Changing a nanobody against a DinB-like protein

The target was a DinB-like domain-containing protein from Propionibacteriaceae, and the sequence used may represent just one domain of it. The site lay across a group of helices, with loops and short strands around them, and presented a mixture of acidic, aromatic and histidine side chains. The binder was a nanobody of 126 residues, numbered here sequentially along the chain. All structures and binding changes described below were computed, and none was observed experimentally.

Target sequence: MAGFEGCAQCGFRPIRPLSAIPARLTDSIGRWRVVLERADVAVRPEPDVWSPLEYACHVLDVHRVFTTRVEQMRSEDTPTFAEWDGEVAAVEGDYNARDPRSVASDYETAAHRAAELFAALEEDAWQRPGLRADGMRFTIASLADYWLHEVQHHLADAER

Starting nanobody: DVQLVESGGGLVQAGGSLRVSCAASGRTLSLYAVGWFRQAPGKEREFVAAIPKRGGSPYYADSVKGRFTISRDSAKNTVYLQMNSLKPEDTAVYYCAAGNSGFFFDLVIEPAYTYWGQGTQVTVSS

This is the structural model for those sequences.
């Protein structure tokens, strides 16, 4: 089981107490909305570097996918998650062509759903296990650390 | 598939600087996360630094943060590790590695990296 201590680059640390996770998810909504209002939000700095809009779409899909994983871990005994490839998702979803206002609205919906999920978790649910397709093992707590770091790191990069 | 070749290793005095390079062929390296790992004699290989794909900010091991800088040069299909303020404990074989994962969780773990170079020796004398 991989432990995660934090990220010196974006300042993320595992959220403790775990009961603070819902507020952290909802705090990100306004920050992403500000990013998505920029006139140059769809401009890639270089051909292979994603735009802020592409990263917003990515973290929106992270909320959706990881909400499903936590729901599986809550109801199933050590489920194996469906594979998810963020590059494939970006191509199939045409991320840089998305309407930034629609993305902001969808992000708010997904973030609130995630917050509600975490708020509803019983104390003993946090240690329930799940497997990534490559065999990497998580508990709901460690998956949350992975999930929220991904969202926070990209938000911090996009705000600069 | 991508082939990775490290270069730029050598002998340097403590306090000195050195830049190692990871040149790729076969595919565009900007499509991969790129990590540097190092292995000192008798020790396990350890994470040094990584640069995410698609322009995410780099991530560094605590032991090198502030002294080392990882960067990409897309025109040359190359990733660099600039090493300043070198110490004898930085002596190691430095490996570059490339992986498909776009997640920060995977940057520090060896199994996330599919392609590995052969390594370049860095020796820091006291």
């Amino acid at each position: 089981m991989a432990g995660f201590e934090g990220c010196a680059q974006c300042g993320f640390r595992p959220i403790r107490p775990l009961s603070a996770i819902p507020a952290r998810l909802t705090d990100s909504i306004g920050r992403w909305r500000v990013v998505l209002e920029r006139a140059d939000v769809a401009v890639r700095p270089e051909p292979d570097v994603w735009s802020p809009l592409e990263y917003a779409c990515h973290v929106l899909d992270v909320h959706r996918v990881f909400t499903t994983r936590v729901e599986q871990m809550r109801s199933e005994d050590t489920p194996t998650f469906a594979e998810w490839d963020g590059e494939v998702a970006a191509v199939e979803g045409d991320y840089n062509a998305r309407d930034p206002r629609s993305v902001a609205s969808d992000y708010e919906t997904a973030a609130h759903r995630a917050a509600e999920l975490f708020a509803a978790l019983e104390e003993d649910a946090w240690q329930r296990p799940g497997l990534r397709a490559d065999g990497m093992r998580f508990t709901i707590a460690s998956l949350a650390d992975y999930w929220l770091h991904e969202v926070q790191h990209h938000l911090a990069d996009a705000e600069r | 598939d991508v082939q990775l070749v490290e270069s730029g290793g050598g002998l340097v005095q403590a306090g000195g600087s050195l830049r190692v390079s990871c040149a790729a062929s076969g595919r565009t390296l900007s499509l991969y996360a790129v990590g540097w790992f190092r292995q000192a004699p008798g020790k396990e290989r350890e994470f040094v630094a990584a640069i995410p794909k698609r322009g995410g900010s780099p991530y560094y091991a605590d032991s090198v943060k502030g002294r080392f800088t990882i960067s990409r040069d897309s025109a040359k299909n190359t990733v660099y590790l600039q090493m300043n303020s070198l110490k004898p404990e930085d002596t190691a074989v430095y490996y570059c590695a490339a992986g498909n994962s776009g997640f920060f969780f995977d940057l520090v773990i060896e199994p996330a990296y599919t392609y590995w170079g052969q390594g370049t020796q860095v020796t820091v004398s006291s």

In the starting model, the binder's CDR2 reached the target's loop around Asp48 and Trp50, along with Tyr55, Glu87, His153 and Asp157. In CDR3, the binder's Phe103, Phe104 and Phe105 lay against the target's helix running through Tyr146 to His154 and its surroundings, while binder Asp106 paired with target Arg132. Each round was made on the best design up to that point, the working design, and compared with it.

The first round, Y59W in CDR2, was predicted to be neutral. The binder's tyrosine had rested against target Cys7 and Gln9. Tryptophan kept Cys7, gave up Gln9 and reached Phe4 and His149, and binder Phe103 also picked up target Phe66. There seemed to be room for the larger ring, but the altered contacts brought no net advantage, and Tyr59 stayed.

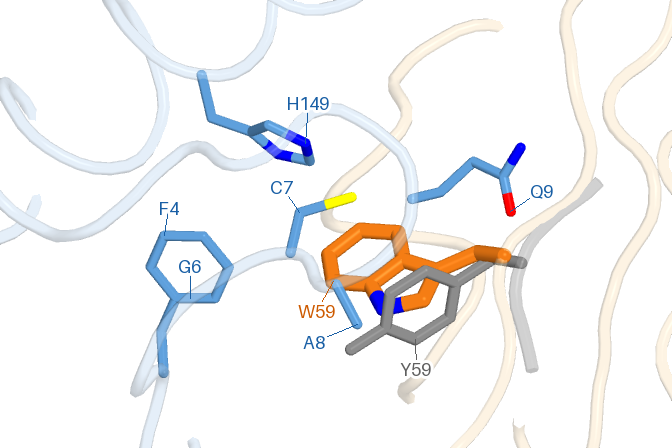
Y59W near target Phe4, Cys7, Gln9 and His149, with the old side chain in gray, the new one in orange and the target's residues in blue. Each close-up shows one of several predicted models, with close polar atoms joined by dashes; the text follows the consensus of the predictions, so the two can differ.

R54I, also in CDR2, was strongly disfavored by the calculation. The binder's Arg54 had formed a salt bridge with target Glu87, lain against Trp50 and hydrogen-bonded to the backbone of Asp48, while its own backbone bonded to Trp50 and Tyr55. With isoleucine, the complex could not be modelled reliably. A short, branched hydrocarbon can supply neither the charge nor the side-chain hydrogen bonds, so the arginine was probably an anchor, despite sitting near the target's positive Arg44. It was retained.

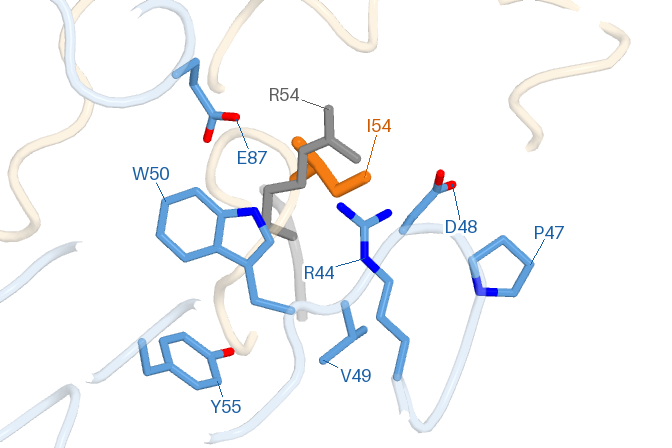
R54I among target Arg44, Asp48, Trp50, Tyr55 and Glu87.

A112K, in CDR3, came out ahead in the prediction. The alanine had made no consistent contact with the target, whereas the lysine reached target Asp134 and formed a salt bridge. Elsewhere, binder Ser74 gained a hydrogen bond to target Glu46, and binder Arg54 no longer nestled against Glu87. The new charge pair plausibly outweighed any repulsion from the target's nearby Arg132. This variant became the working design.

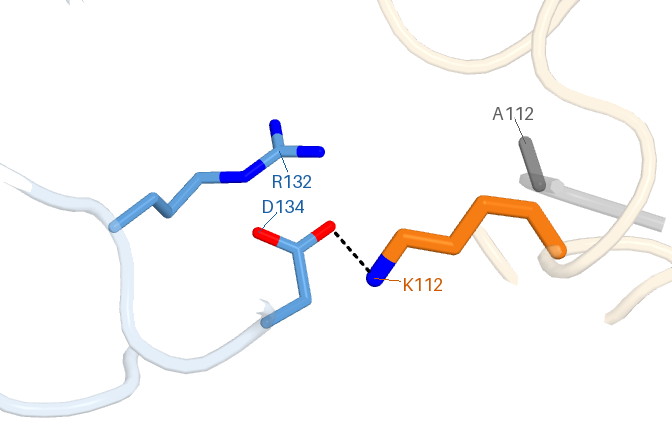
A112K beside target Arg132 and Asp134.

The next round tested F104T in CDR3, which was predicted to be deleterious. The binder's phenylalanine had spread across target His149, Glu150, His153 and His154. Threonine kept the backbone hydrogen bond to Glu150 and added another through its hydroxyl, but its close packing shrank to His149 and His153. Binder Ser57 also lost its side-chain hydrogen bond to His153. A new polar bond apparently could not replace a broad ring covering the histidines, and Phe104 was kept.

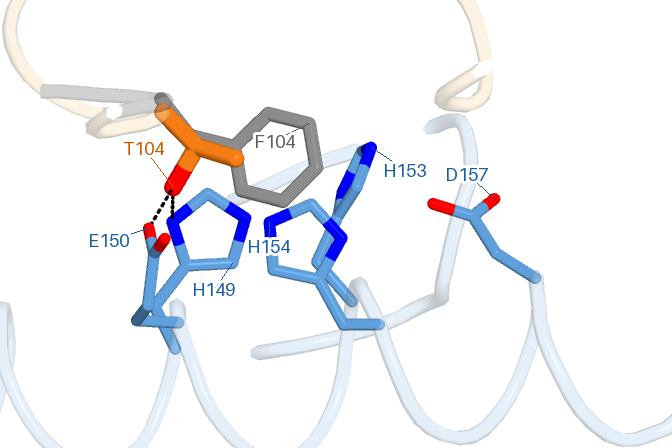
F104T with target His149, Glu150, His153, His154 and Asp157.

G55F and S57G, made together in CDR2, came out far behind in the prediction. The binder's Gly55 had only brushed target Val49 and Tyr55, while Ser57 had leaned on Gln9 and hydrogen-bonded to His153 and Asp157 through both side chain and backbone. The variant yielded no trustworthy placement on the target. A phenyl ring may have crowded the loop, or losing the serine hydroxyl may have loosened it, but the two effects could not be separated. Neither change was adopted.

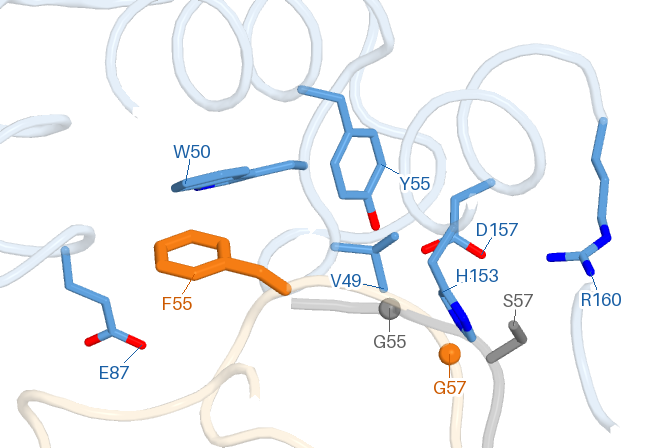
G55F and S57G near target Val49, Tyr55, His153 and Asp157.

For T28K, in CDR1, the calculation showed no clear preference. The threonine had been at the fringe of target Asp48, and the lysine formed a salt bridge with it. Charge pairs at the rim of an interface compete with water and restrain a flexible side chain, which may be why this one earned nothing. The working design kept Thr28.

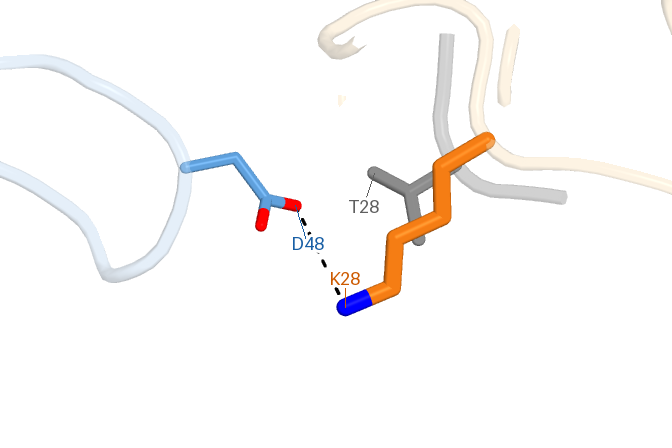
T28K next to target Asp48.

P58T, in CDR2, was disfavored by the calculation. The binder's proline had sat against target Gln9, which threonine only grazed. The neighbouring Ser57 lost its backbone hydrogen bond to target His153, and binder Phe105 lost touch with target Met1. Proline restricts the backbone, so it may have been holding Ser57 in position as well as making a contact of its own. It was left in place.

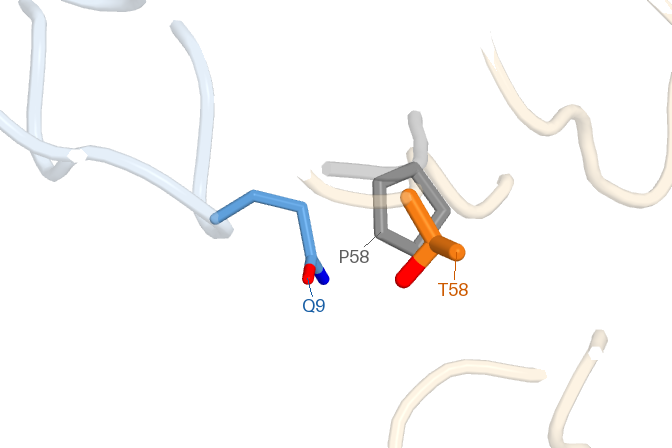
P58T alongside target Gln9.

The pairing of G55R in CDR2 with G102P in CDR3 was predicted to be severely deleterious. Both binder glycines had made only glancing contact, Gly55 with target Val49 and Tyr55, and Gly102 with Glu150. No dependable model of the complex emerged, so there were no new contacts to inspect. Either the bulk of arginine or the rigidity of proline could have disturbed a loop that relied on glycine's small size and backbone freedom. The pair was discarded.

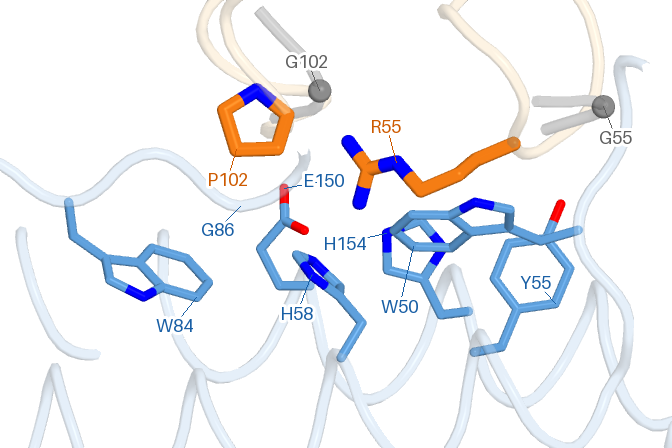
G55R and G102P with target Trp50, Tyr55, His58, Trp84 and Glu150.

A round with G102Y alone came out behind in the prediction. Where glycine had scarcely met target Glu150, the tyrosine settled against Trp50 and Gly86, and binder Phe103 gained target Phe66. However, binder Lys53 lost its salt bridge to target Glu87. The large ring may have gained its contacts at the expense of the adjacent CDR2 arrangement, and the working design was unchanged.

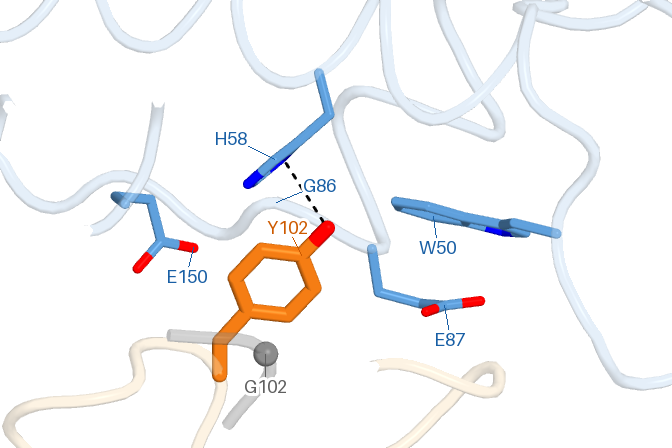
G102Y near target Trp50, Gly86, Glu87 and Glu150.

S57R in CDR2, combined with F105M in CDR3, was heavily disfavored by the calculation. The binder's arginine exchanged the serine's hydrogen bonds with target His153 and Asp157 for a salt bridge to Asp157, a bond to the Gln9 backbone and contact with Cys10, but it also pressed against the positive Arg160. Binder Phe105 had touched target Met1, Arg132, Met136, Phe138 and Tyr146, while methionine reached only Phe4 and Tyr146. Charge repulsion and lost packing were both plausible costs, which this round could not tell apart. Neither change was kept.

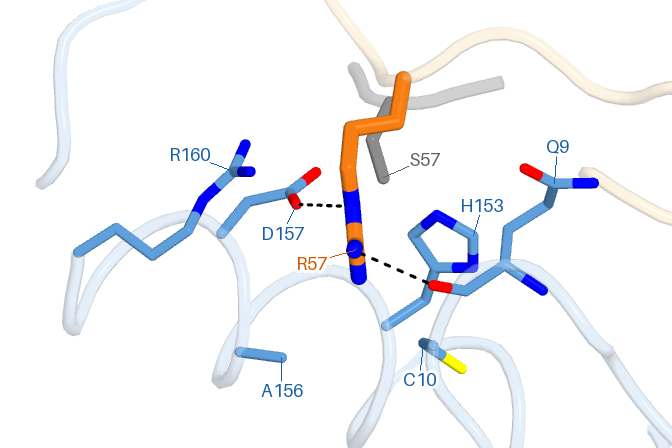
S57R among target Gln9, Cys10, His153, Asp157 and Arg160.

Next came G56Y with Y59F, both in CDR2, and the combination was predicted to be deleterious. Binder Gly56 had made a backbone hydrogen bond to target Tyr55. The tyrosine replacing it lay along Pro45, Glu46 and Val49 and hydrogen-bonded to Glu46, and the bond to Tyr55 passed to binder Gly55. At position 59, phenylalanine kept target Cys7 but lost Phe4, and binder Ser57 lost its backbone bond to His153. This suggested an unhelpful shift of the loop, though neither change could be singled out, and both were dropped.

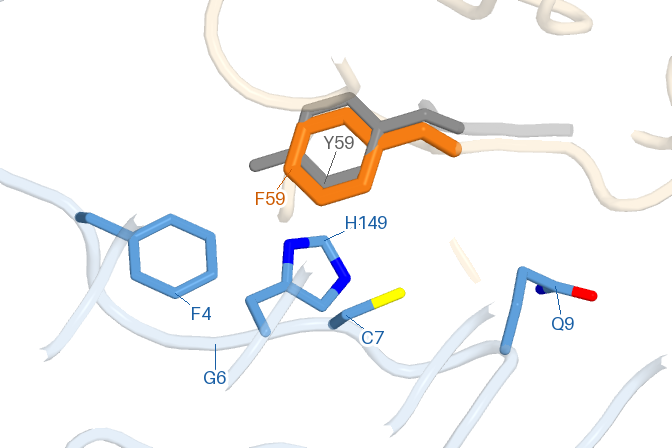
Y59F near target Phe4, Cys7, Gln9 and His149.

F103L, in CDR3, was favored by the calculation. The binder's phenylalanine had contacted target Trp84, Tyr146 and Glu150, and leucine retained only Glu150, so the contacts did not explain the gain. Perhaps a smaller hydrophobic side chain fitted the space with less strain. Leu103 joined Lys112 in the working design.

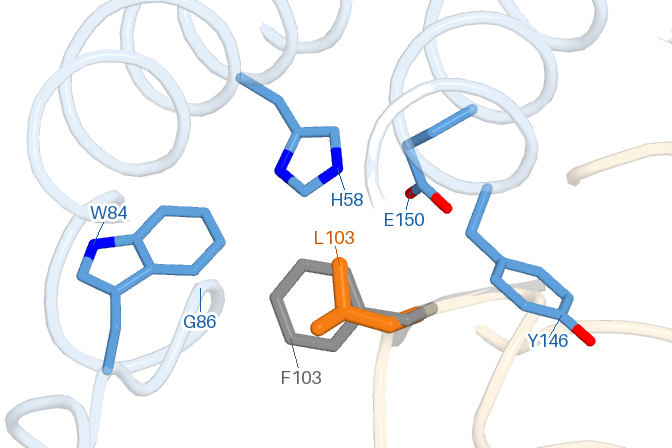
F103L with target His58, Trp84, Tyr146 and Glu150.

F105M, now made by itself, fell far behind in the prediction. The binder's methionine kept target Phe138 and Tyr146 and reached Phe66, but gave up Met1, Arg132 and Met136. In CDR2, Lys53 lost a backbone bond to target Tyr55 and Ser57 moved off Gln9. A flexible chain seemed a poor substitute for a flat ring in this largely hydrophobic patch. The change might therefore have accounted for much of the earlier loss with S57R, although the background differed. Phe105 remained.

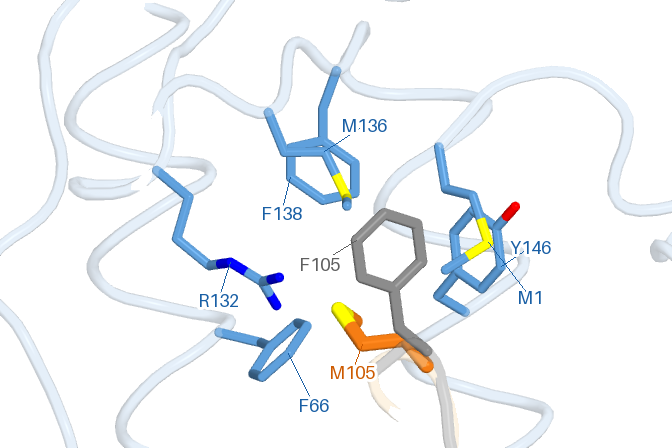
F105M among target Met1, Phe66, Arg132, Met136, Phe138 and Tyr146.

L103D was predicted to be strongly deleterious. The binder's leucine had rested against target Glu150, and with aspartate the calculation failed to settle on a credible complex. Although the two side chains are similar in size, aspartate would place a negative charge beside a glutamate in aromatic surroundings. The benefit of going from phenylalanine to leucine thus appeared to depend on staying nonpolar, and Leu103 was kept.

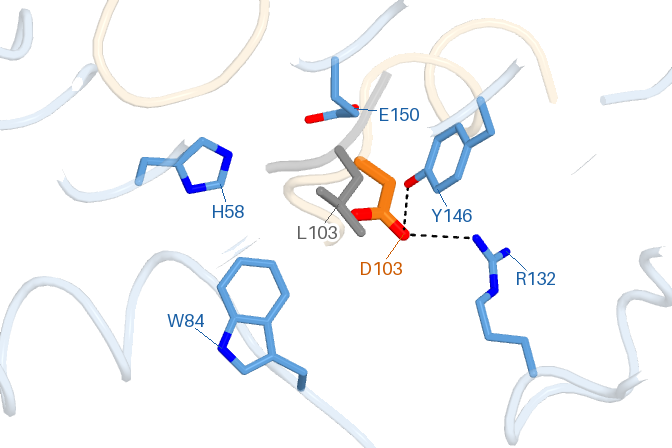
L103D near target His58, Trp84, Arg132, Tyr146 and Glu150.

G102S and V108I, introduced together in CDR3, were predicted to be beneficial. Binder Gly102 had only skimmed target His58 and Glu150, whereas serine fitted against Gly86 and hydrogen-bonded to its backbone. Valine had lacked a stable contact, and the slightly longer isoleucine reached target Met1. Binder Leu103 also gained target Phe66 and Trp84. Serine may have been small enough to use this spot without the disturbance seen with tyrosine, but the credit belonged to the pair. Both changes entered the working design.

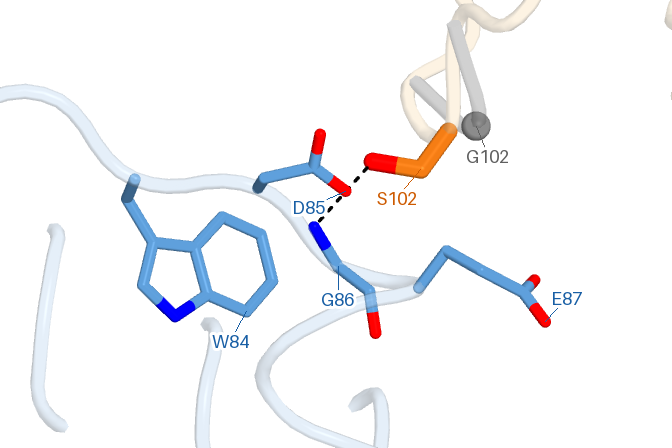
G102S beside target Trp84, Asp85, Gly86 and Glu87.

That design was the best of the run. It carried G102S, F103L, V108I and A112K, all in CDR3, and came out far ahead of the starting nanobody in the prediction, with a confidently modelled interface.

Final nanobody: DVQLVESGGGLVQAGGSLRVSCAASGRTLSLYAVGWFRQAPGKEREFVAAIPKRGGSPYYADSVKGRFTISRDSAKNTVYLQMNSLKPEDTAVYYCAAGNSSLFFDLIIEPKYTYWGQGTQVTVSS

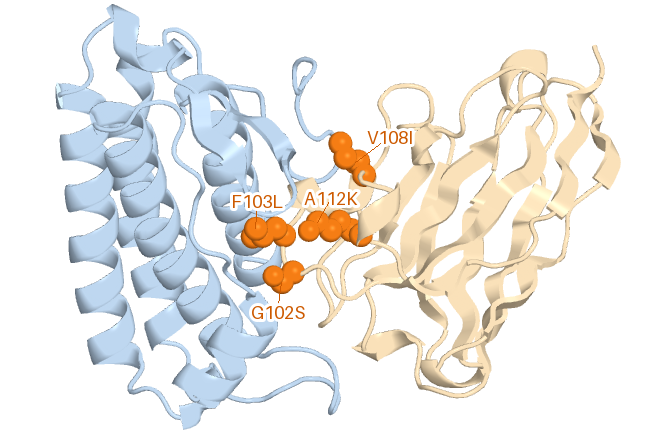
The whole final complex, with the target in pale blue, the binder in pale orange and the side chains that differ from the start as orange spheres.

For this target, the predictions favored a hydrophobic CDR3 core, with binder Phe104 over the target's histidines, Phe105 against Met136, Phe138 and Tyr146, and the more compact leucine at 103. Around that core they favored a lysine at 112 facing target Asp134, and a small hydrogen-bonding residue at 102 together with isoleucine at 108. In CDR2 they favored keeping Arg54 paired with target Glu87 and Pro58 against Gln9. Gly55, Gly56 and Ser57 were also best left alone, though they were only ever changed in pairs of edits. Tryptophan at 59 and lysine at 28 were tolerated without gain. The calculations argued against an acid at 103, a bulky ring at 102, a short hydrophobic residue at 54, and giving up the aromatic ring at either 104 or 105.